The starting design is an 84-residue minibinder that lays its strands and nearby loops against the strands and loops of its target, an amino acid-binding ACT domain protein.

Target sequence: MKIKQISIFLENTAGRIADVTKALKEAGVNLRALMIADTADFGILRIIADDSEHALEVLKKAKFTTRTTDVLAVSVKDSVGSLHEVMQLFQSHGINIEYLYASMEKTGNTAVIIFKVEDADKGLAVIKNAGLSGSHSL

Starting binder: GITVKQAIELAKDSAMEVFGVSEADRPLVKVFTSYEDLNESAEGFAGFVRIDGRDVAFAYVKDGKFFLFSNADPNELLKEVDLN

Modelled complex:
């Protein structure tokens, strides 16, 4: 499934993640997944929100530098080799994975993994043809 | 130092150079930033760069330097310009 991620630039990341989560809490926005790509001087916080348009509006009003991007939500069985099969699927179709992270959601024996790939539409077609874009709450 | 307007144009110019975008395609290059006053100092400026609908980089101004980093990996420096 193709979904919207919000990327948030954080200068001096100590304490700034709490500023983001406070703004979202006050707006009633729930986070479904997140990751941070951090360096010595700044970080990029990447989030999946239950209401991405509202989250984006709130963060822009709070003067955070933000950007939405398309990412893929892939349902992966919680069993040996399931993630490897997804990695092989992308590799065999020439899909370059830029980064990935897990969502907080888990339903039964299935987890949702977020993939940022170079070509989201091509990646979506690949996972659909393999039956991996199935039902999930993201 | 440079202004926010100049930082936005530098981000576009730098991304076009790094990714091989012709001047005819400049309208496909967008910079997204929280900085609203184009005439203020760009110190602390941050912007996300998109080319033809694809997220490619982000720009950052700190301590008199302009940086362009890969969107996929913030440790991958694509270009640096000394603004002093």
């Amino acid at each position: 499934m193709k979904i919207k991620q919000i990327s948030i630039f954080l200068e001096n990341t100590a304490g700034r993640i709490a500023d983001v989560t406070k703004a979202l809490k006050e707006a009633g926005v729930n986070l479904r997944a997140l990751m941070i790509a951090d360096t010595a001087d700044f970080g990029i916080l990447r989030i999946i929100a239950d209401d991405s348009e509202h989250a984006l509006e709130v963060l822009k009003k709070a003067k955070f530098t933000t950007r939405t991007t398309d990412v893929l939500a892939v349902s992966v069985k919680d069993s040996v080799g399931s993630l490897h099969e997804v990695m092989q699927l992308f590799q065999s179709h020439g899909i370059n994975i830029e980064y990935l992270y897990a969502s907080m959601e888990k339903t039964g024996n299935t987890a949702v993994i977020i993939f940022k790939v170079e070509d989201a539409d091509k990646g979506l077609a690949v996972i659909k043809n393999a039956g991996l874009s199935g039902s999930h709450s993201l | 130092g440079i202004t926010v307007k100049q930082a936005i144009e530098l981000a576009k110019d730098s991304a076009m150079e790094v990714f091989g975008v012709s001047e005819a395609d400049r309208p496909l290059v967008k910079v997204f930033t929280s900085y609203e006053d184009l005439n203020e100092s760009a110190e602390g400026f941050a912007g996300f760069v998109r080319i033809d609908g694809r997220d490619v980089a982000f720009a950052y101004v700190k301590d008199g330097k302009f940086f362009l980093f890969s969107n996929a990996d913030p440790n991958e420096l694509l270009k640096e310009v000394d603004l002093n």

The binder's F48, F58 and Y60 cover a nonpolar patch formed by the target's F9, F42 and I44, while the binder's F32, S34, R50 and D55 meet a more polar stretch from K63 to T69. Every structure and outcome here reflects a computer prediction, not a laboratory measurement. Each candidate is made from, and compared with, the working design, meaning the best so far. All substitutions are in the binder.

What does F48Q do in the second strand? It is expected to reduce affinity. F48 rests against the target's S7, F9, I44 and T65 through R67. Glutamine is smaller and polar, so it probably covers this surface poorly, and the candidate has no reliable placement on the target.

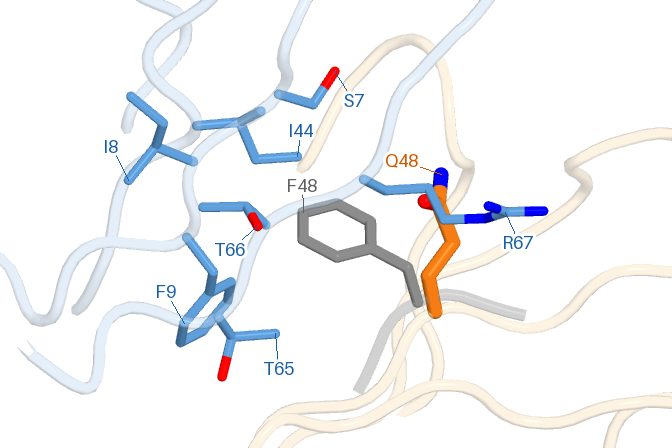
F48Q near the target's F9, I44 and R67, with the old side chain gray, the new one orange and target residues blue. Each close-up shows one of several predicted models, with close polar atoms joined by dashes; the text follows the consensus of the predictions, so the two can differ.

How does D55A fare in the third strand? The candidate is predicted to bind worse. D55 forms a hydrogen bond with the target's T69, which alanine's methyl group cannot make. That loss may be the cause, though the new complex is too uncertain to show it.

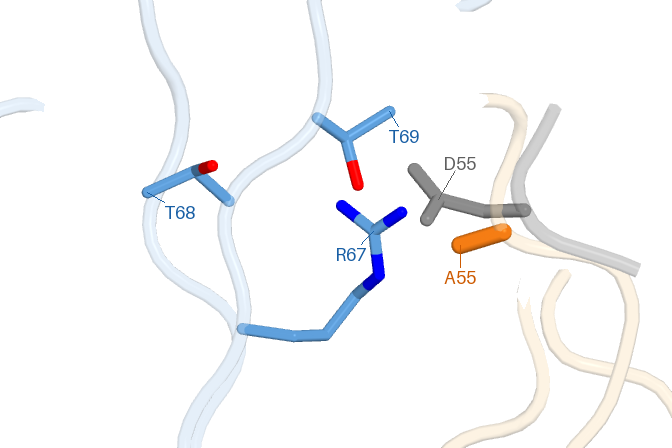
D55A beside the target's R67, T68 and T69.

What comes of F32E/N75H, in the first strand and a loop? Predicted affinity stays about level, and neither substitution is kept. E32 only grazes the target's R67, on which F32 rested, while H75 gains contact with the target's F42. Elsewhere, a salt bridge from the binder's D73 to the target's R46 appears as N71 loses its backbone hydrogen bond there. Such gains and losses may cancel.

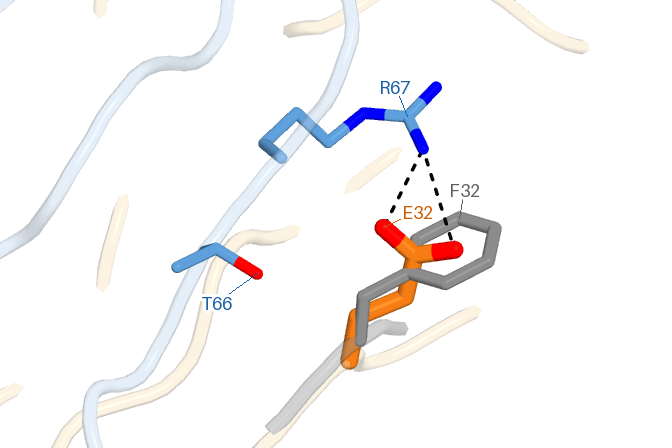
F32E beside the target's T66 and R67.

What happens with D55L? This substitution is expected to reduce affinity, and it leaves the binding geometry uncertain. Leucine is close to aspartate in shape but cannot hydrogen-bond to the target's T69, which suggests that filling the space is not enough.

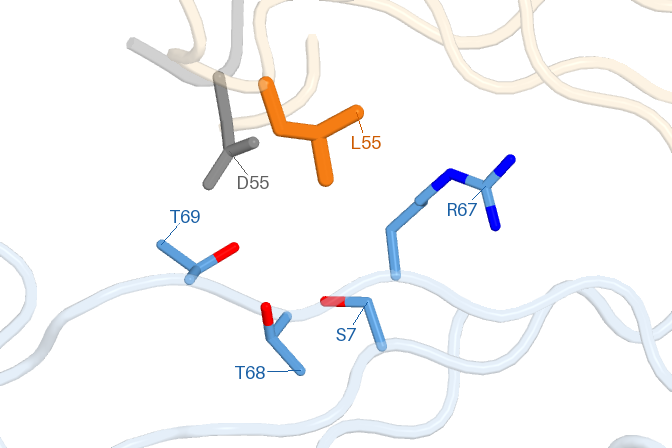
D55L among the target's S7, R67, T68 and T69.

How does A46N change things in the second strand? It is expected to enhance affinity and enters the working design. Alanine simply touched the target's F9 and T65. Asparagine keeps the F9 contact and forms a hydrogen bond with T65, so its amide appears to suit the border between nonpolar and polar surface.

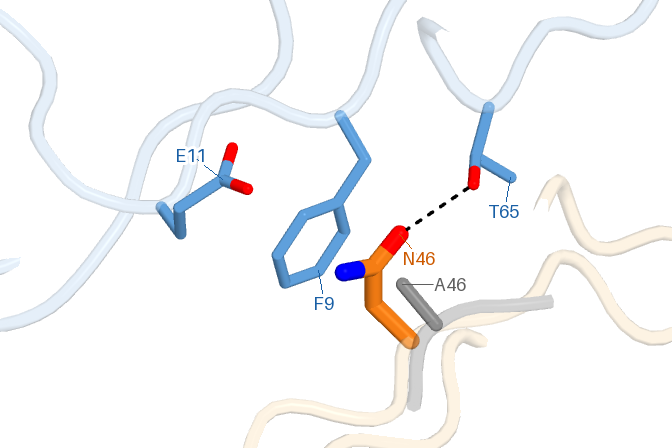
A46N near the target's F9, E11 and T65.

What is the effect of K62G in the third strand? Binding is predicted to be worse, with no dependable arrangement of the two chains. K62 has no lasting target contact in the working design, so contacts do not explain this. Glycine's flexibility may unsettle the strand.

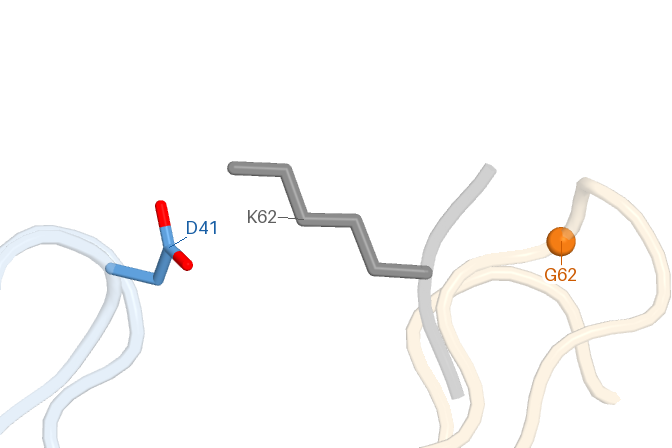
K62G overlaid on the earlier design's pose, near the target's D41.

Where does D55K lead? This candidate is predicted to bind far worse and cannot be placed with confidence. The short acid that bonded to the target's T69 becomes a long, positive side chain, which the target's nearby R67 may repel.

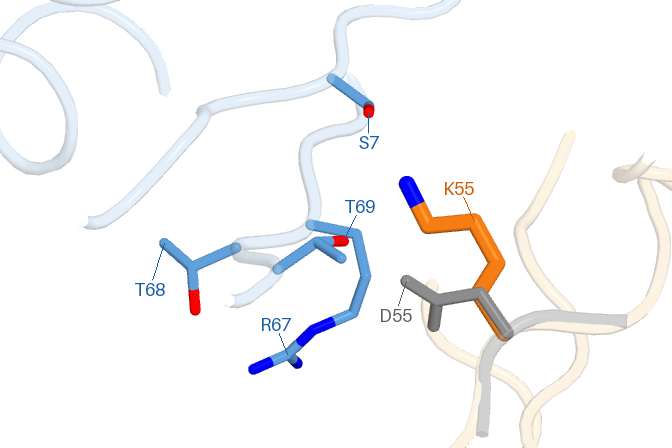
D55K overlaid on the earlier design's pose, near the target's R67, T68 and T69.

How does the design respond to F48S? A large drop in affinity is expected. In the working design, the ring spans the target's S7 through F9, I44 and T65 through R67. Serine would probably leave much of that surface bare, and no convincing complex emerges.

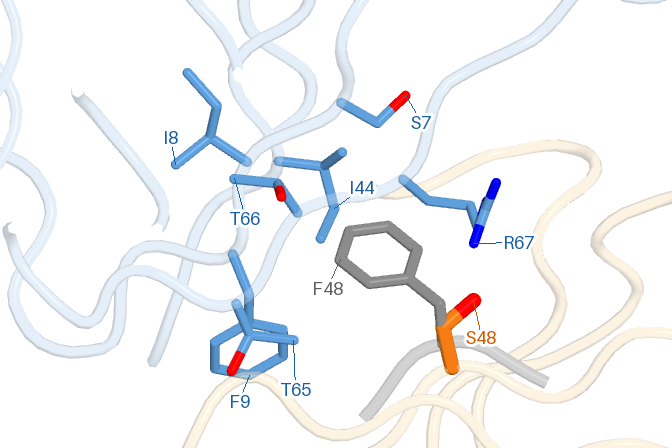
F48S overlaid on the earlier design's pose, facing the target's S7, F9, I44 and R67.

What about F58V/P74I, in the third strand and a loop? The pair is expected to reduce affinity greatly. F58 touched the target's I44, and P74 lay against its A37 and F42, but the candidate's position is unclear. Valine may be too short, or the loop may need proline's rigidity. The two effects cannot be separated here.

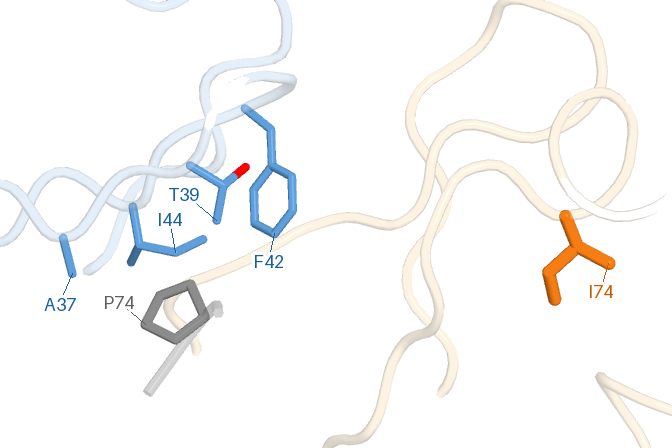
P74I overlaid on the earlier design's pose, near the target's A37, T39, F42 and I44.

What does F48R bring? The candidate is predicted to bind much worse, with no settled fit. Arginine has bulk, but it would put a positive charge where the ring met the target's nonpolar F9 and I44 and positive R67. Size alone seems insufficient.

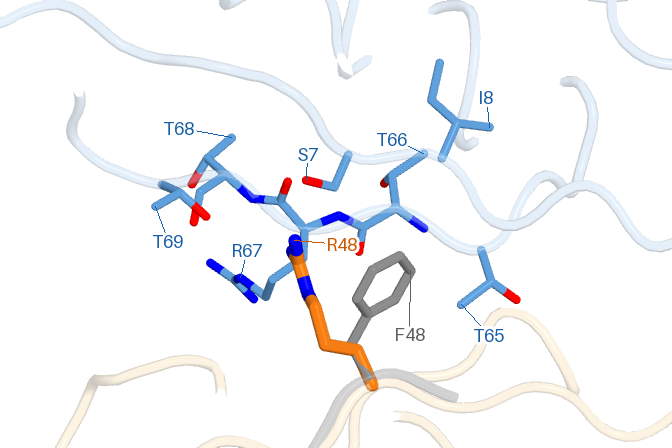
F48R overlaid on the earlier design's pose, near the target's S7, I8 and T65 through T69.

How does R54S play out in the third strand? Predicted binding is essentially unchanged, and R54 stays. The arginine only brushes the target's E118 in the working design, and serine makes no consistent contact, so there is apparently little to lose.

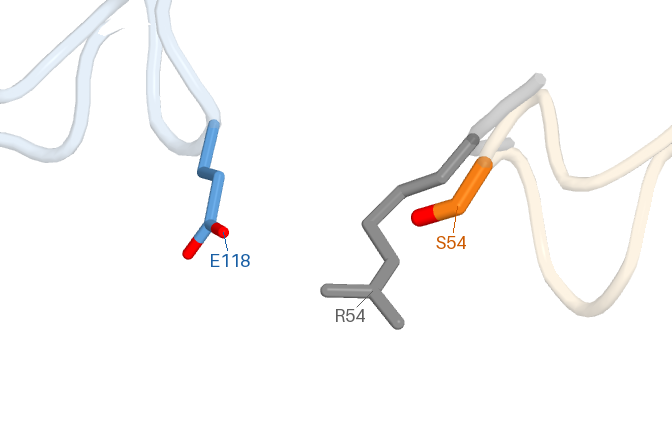
R54S near the target's E118.

What follows from F48T? It is expected to reduce affinity sharply, and the binder's placement becomes doubtful. Threonine generally suits strands, but it probably cannot reach from the target's F9 and I44 across to R67 as the ring does.

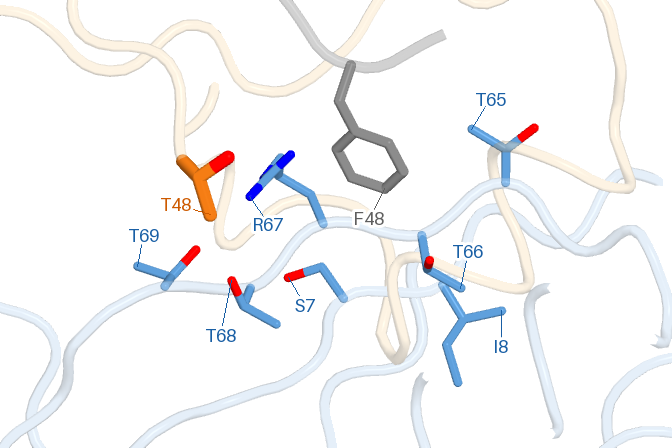
F48T overlaid on the earlier design's pose, near the target's S7, I8 and T65 through T69.

What happens with F58I? The candidate is predicted to bind far better and becomes the working design. Where F58 touched only the target's I44, isoleucine meets both I44 and F9, and the binder's N75 gains a hydrogen bond to the backbone of the target's D38. A compact, branched nonpolar side chain may let the surfaces settle together more closely.

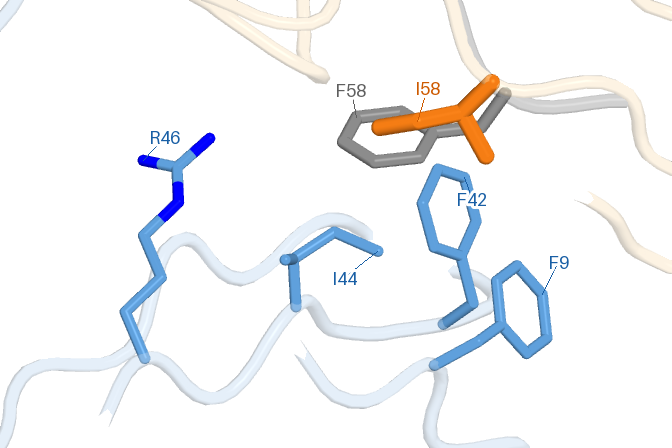
F58I among the target's F9, F42, I44 and R46.

How does R50E fare in the second strand? Binding is predicted to be far worse. R50 lies against the target's R67, despite their like charges, and hydrogen-bonds to the backbone of the target's T68. Glutamate would give up that bond but should suit R67, so the contacts do not fully explain why no reliable complex results.

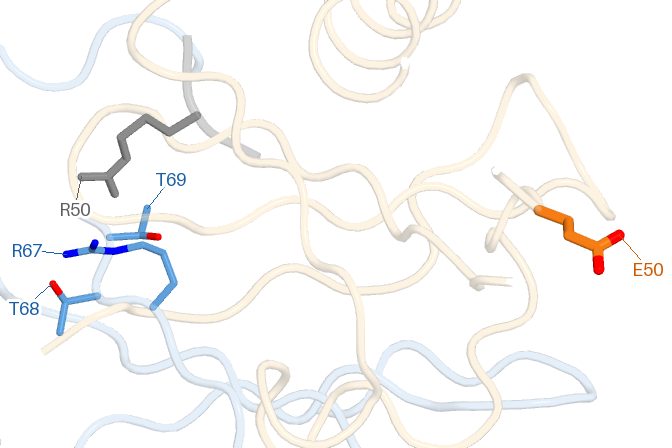
R50E overlaid on the earlier design's pose, near the target's R67, T68 and T69.

What comes of F32E/R50E? The pair is expected to enhance affinity, and both substitutions join the working design. F32 and R50 already touched the target's R67, but both glutamates also form salt bridges with it. The binder's D55 now pairs with that arginine too, and its G53 adds a backbone hydrogen bond. Acidic groups seem to enclose the positive charge. Since R50E alone fares so poorly, its effect evidently depends on position 32.

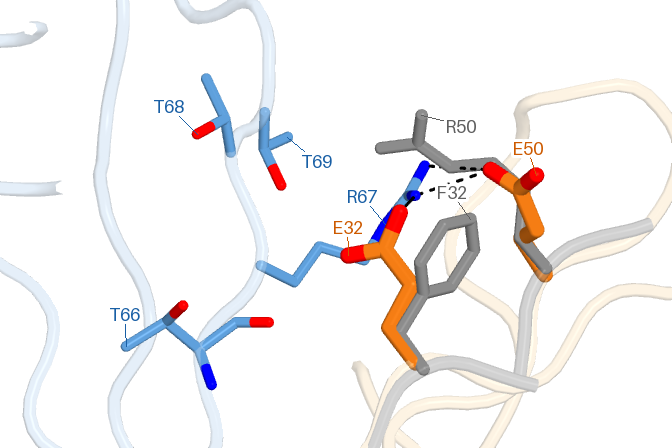
F32E/R50E beside the target's T66 through T69.

What does D55V do in this setting? The candidate is predicted to bind worse. Valine still touches the target's R67 but loses aspartate's salt bridge to it and the hydrogen bond to T69. The binder's E32 also switches its salt bridge from R67 to the target's K60, suggesting that D55 helps organize its neighbors.

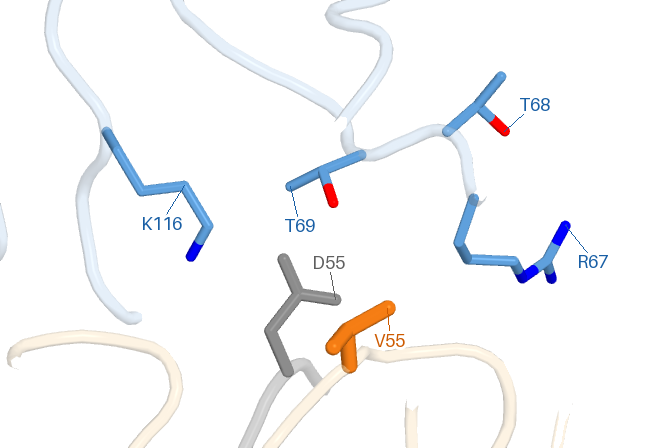
D55V near the target's R67, T68, T69 and K116.

How does E32H compare? Expected affinity is about the same, so E32 is retained. Histidine stays against the target's R67 without the salt bridge. That bridge therefore looks dispensable, and E50 may depend more on having a polar neighbor in place of F32 than on that neighbor's charge.

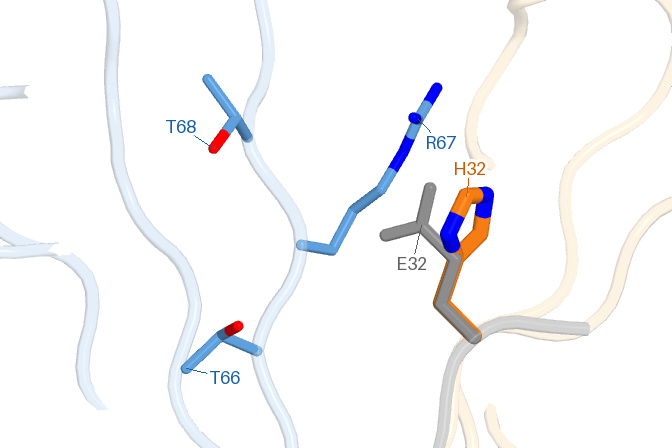
E32H beside the target's T66, R67 and T68.

What is the effect of F48R/R54D? These substitutions are expected to reduce affinity greatly, leaving no trustworthy placement. They remove the ring that covered the target's F9 and I44, and the arginine that in this working design hydrogen-bonds to the backbone of the target's E118. F48R alone caused a large predicted loss and could account for this one, while R54D's share is unknown.

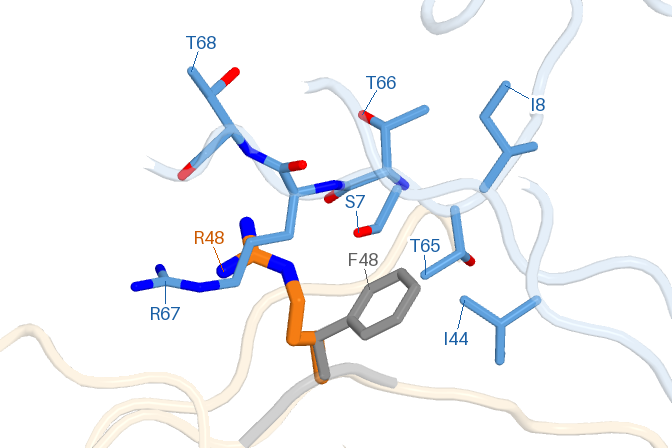
F48R overlaid on the earlier design's pose, near the target's S7, I44 and T65 through T68.

The best design overall carries F32E/A46N/R50E/F58I. Its interface is modelled with confidence, and it is predicted to bind far better than the start.

Final binder: GITVKQAIELAKDSAMEVFGVSEADRPLVKVETSYEDLNESAEGFNGFVEIDGRDVAIAYVKDGKFFLFSNADPNELLKEVDLN

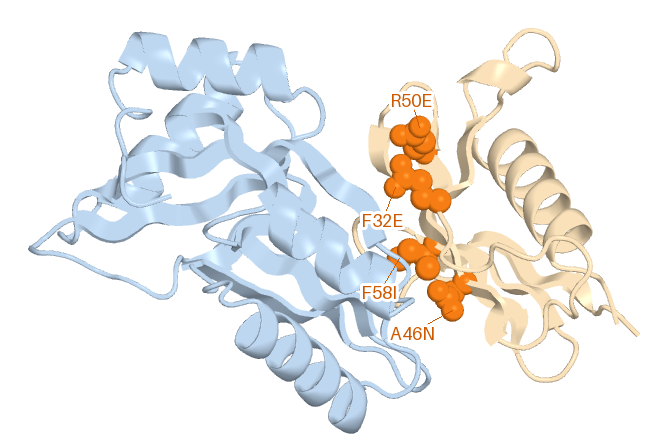
The final complex, with the target pale blue, the binder pale orange and the side chains of F32E/A46N/R50E/F58I as orange spheres.

Against this target, the predictions favor a nonpolar center, with the binder's aromatic F48 and branched I58 covering the target's F9 and I44. In the final model, the binder's Y60, F69 and P74 extend that cover to the target's F42. At the edge, they favor a hydrogen-bonding side chain, N46, facing the target's T65. Around the target's R67, they favor acidic E50 and D55, the latter also bonding to T69, together with glutamate or histidine at binder position 32. Position 54 appears more tolerant, at least of serine.

The predictions disfavor small, polar or charged replacements for F48, nonpolar or positive residues at 55, glycine at 62, the F58V/P74I pair, and glutamate at 50 while phenylalanine remains at 32.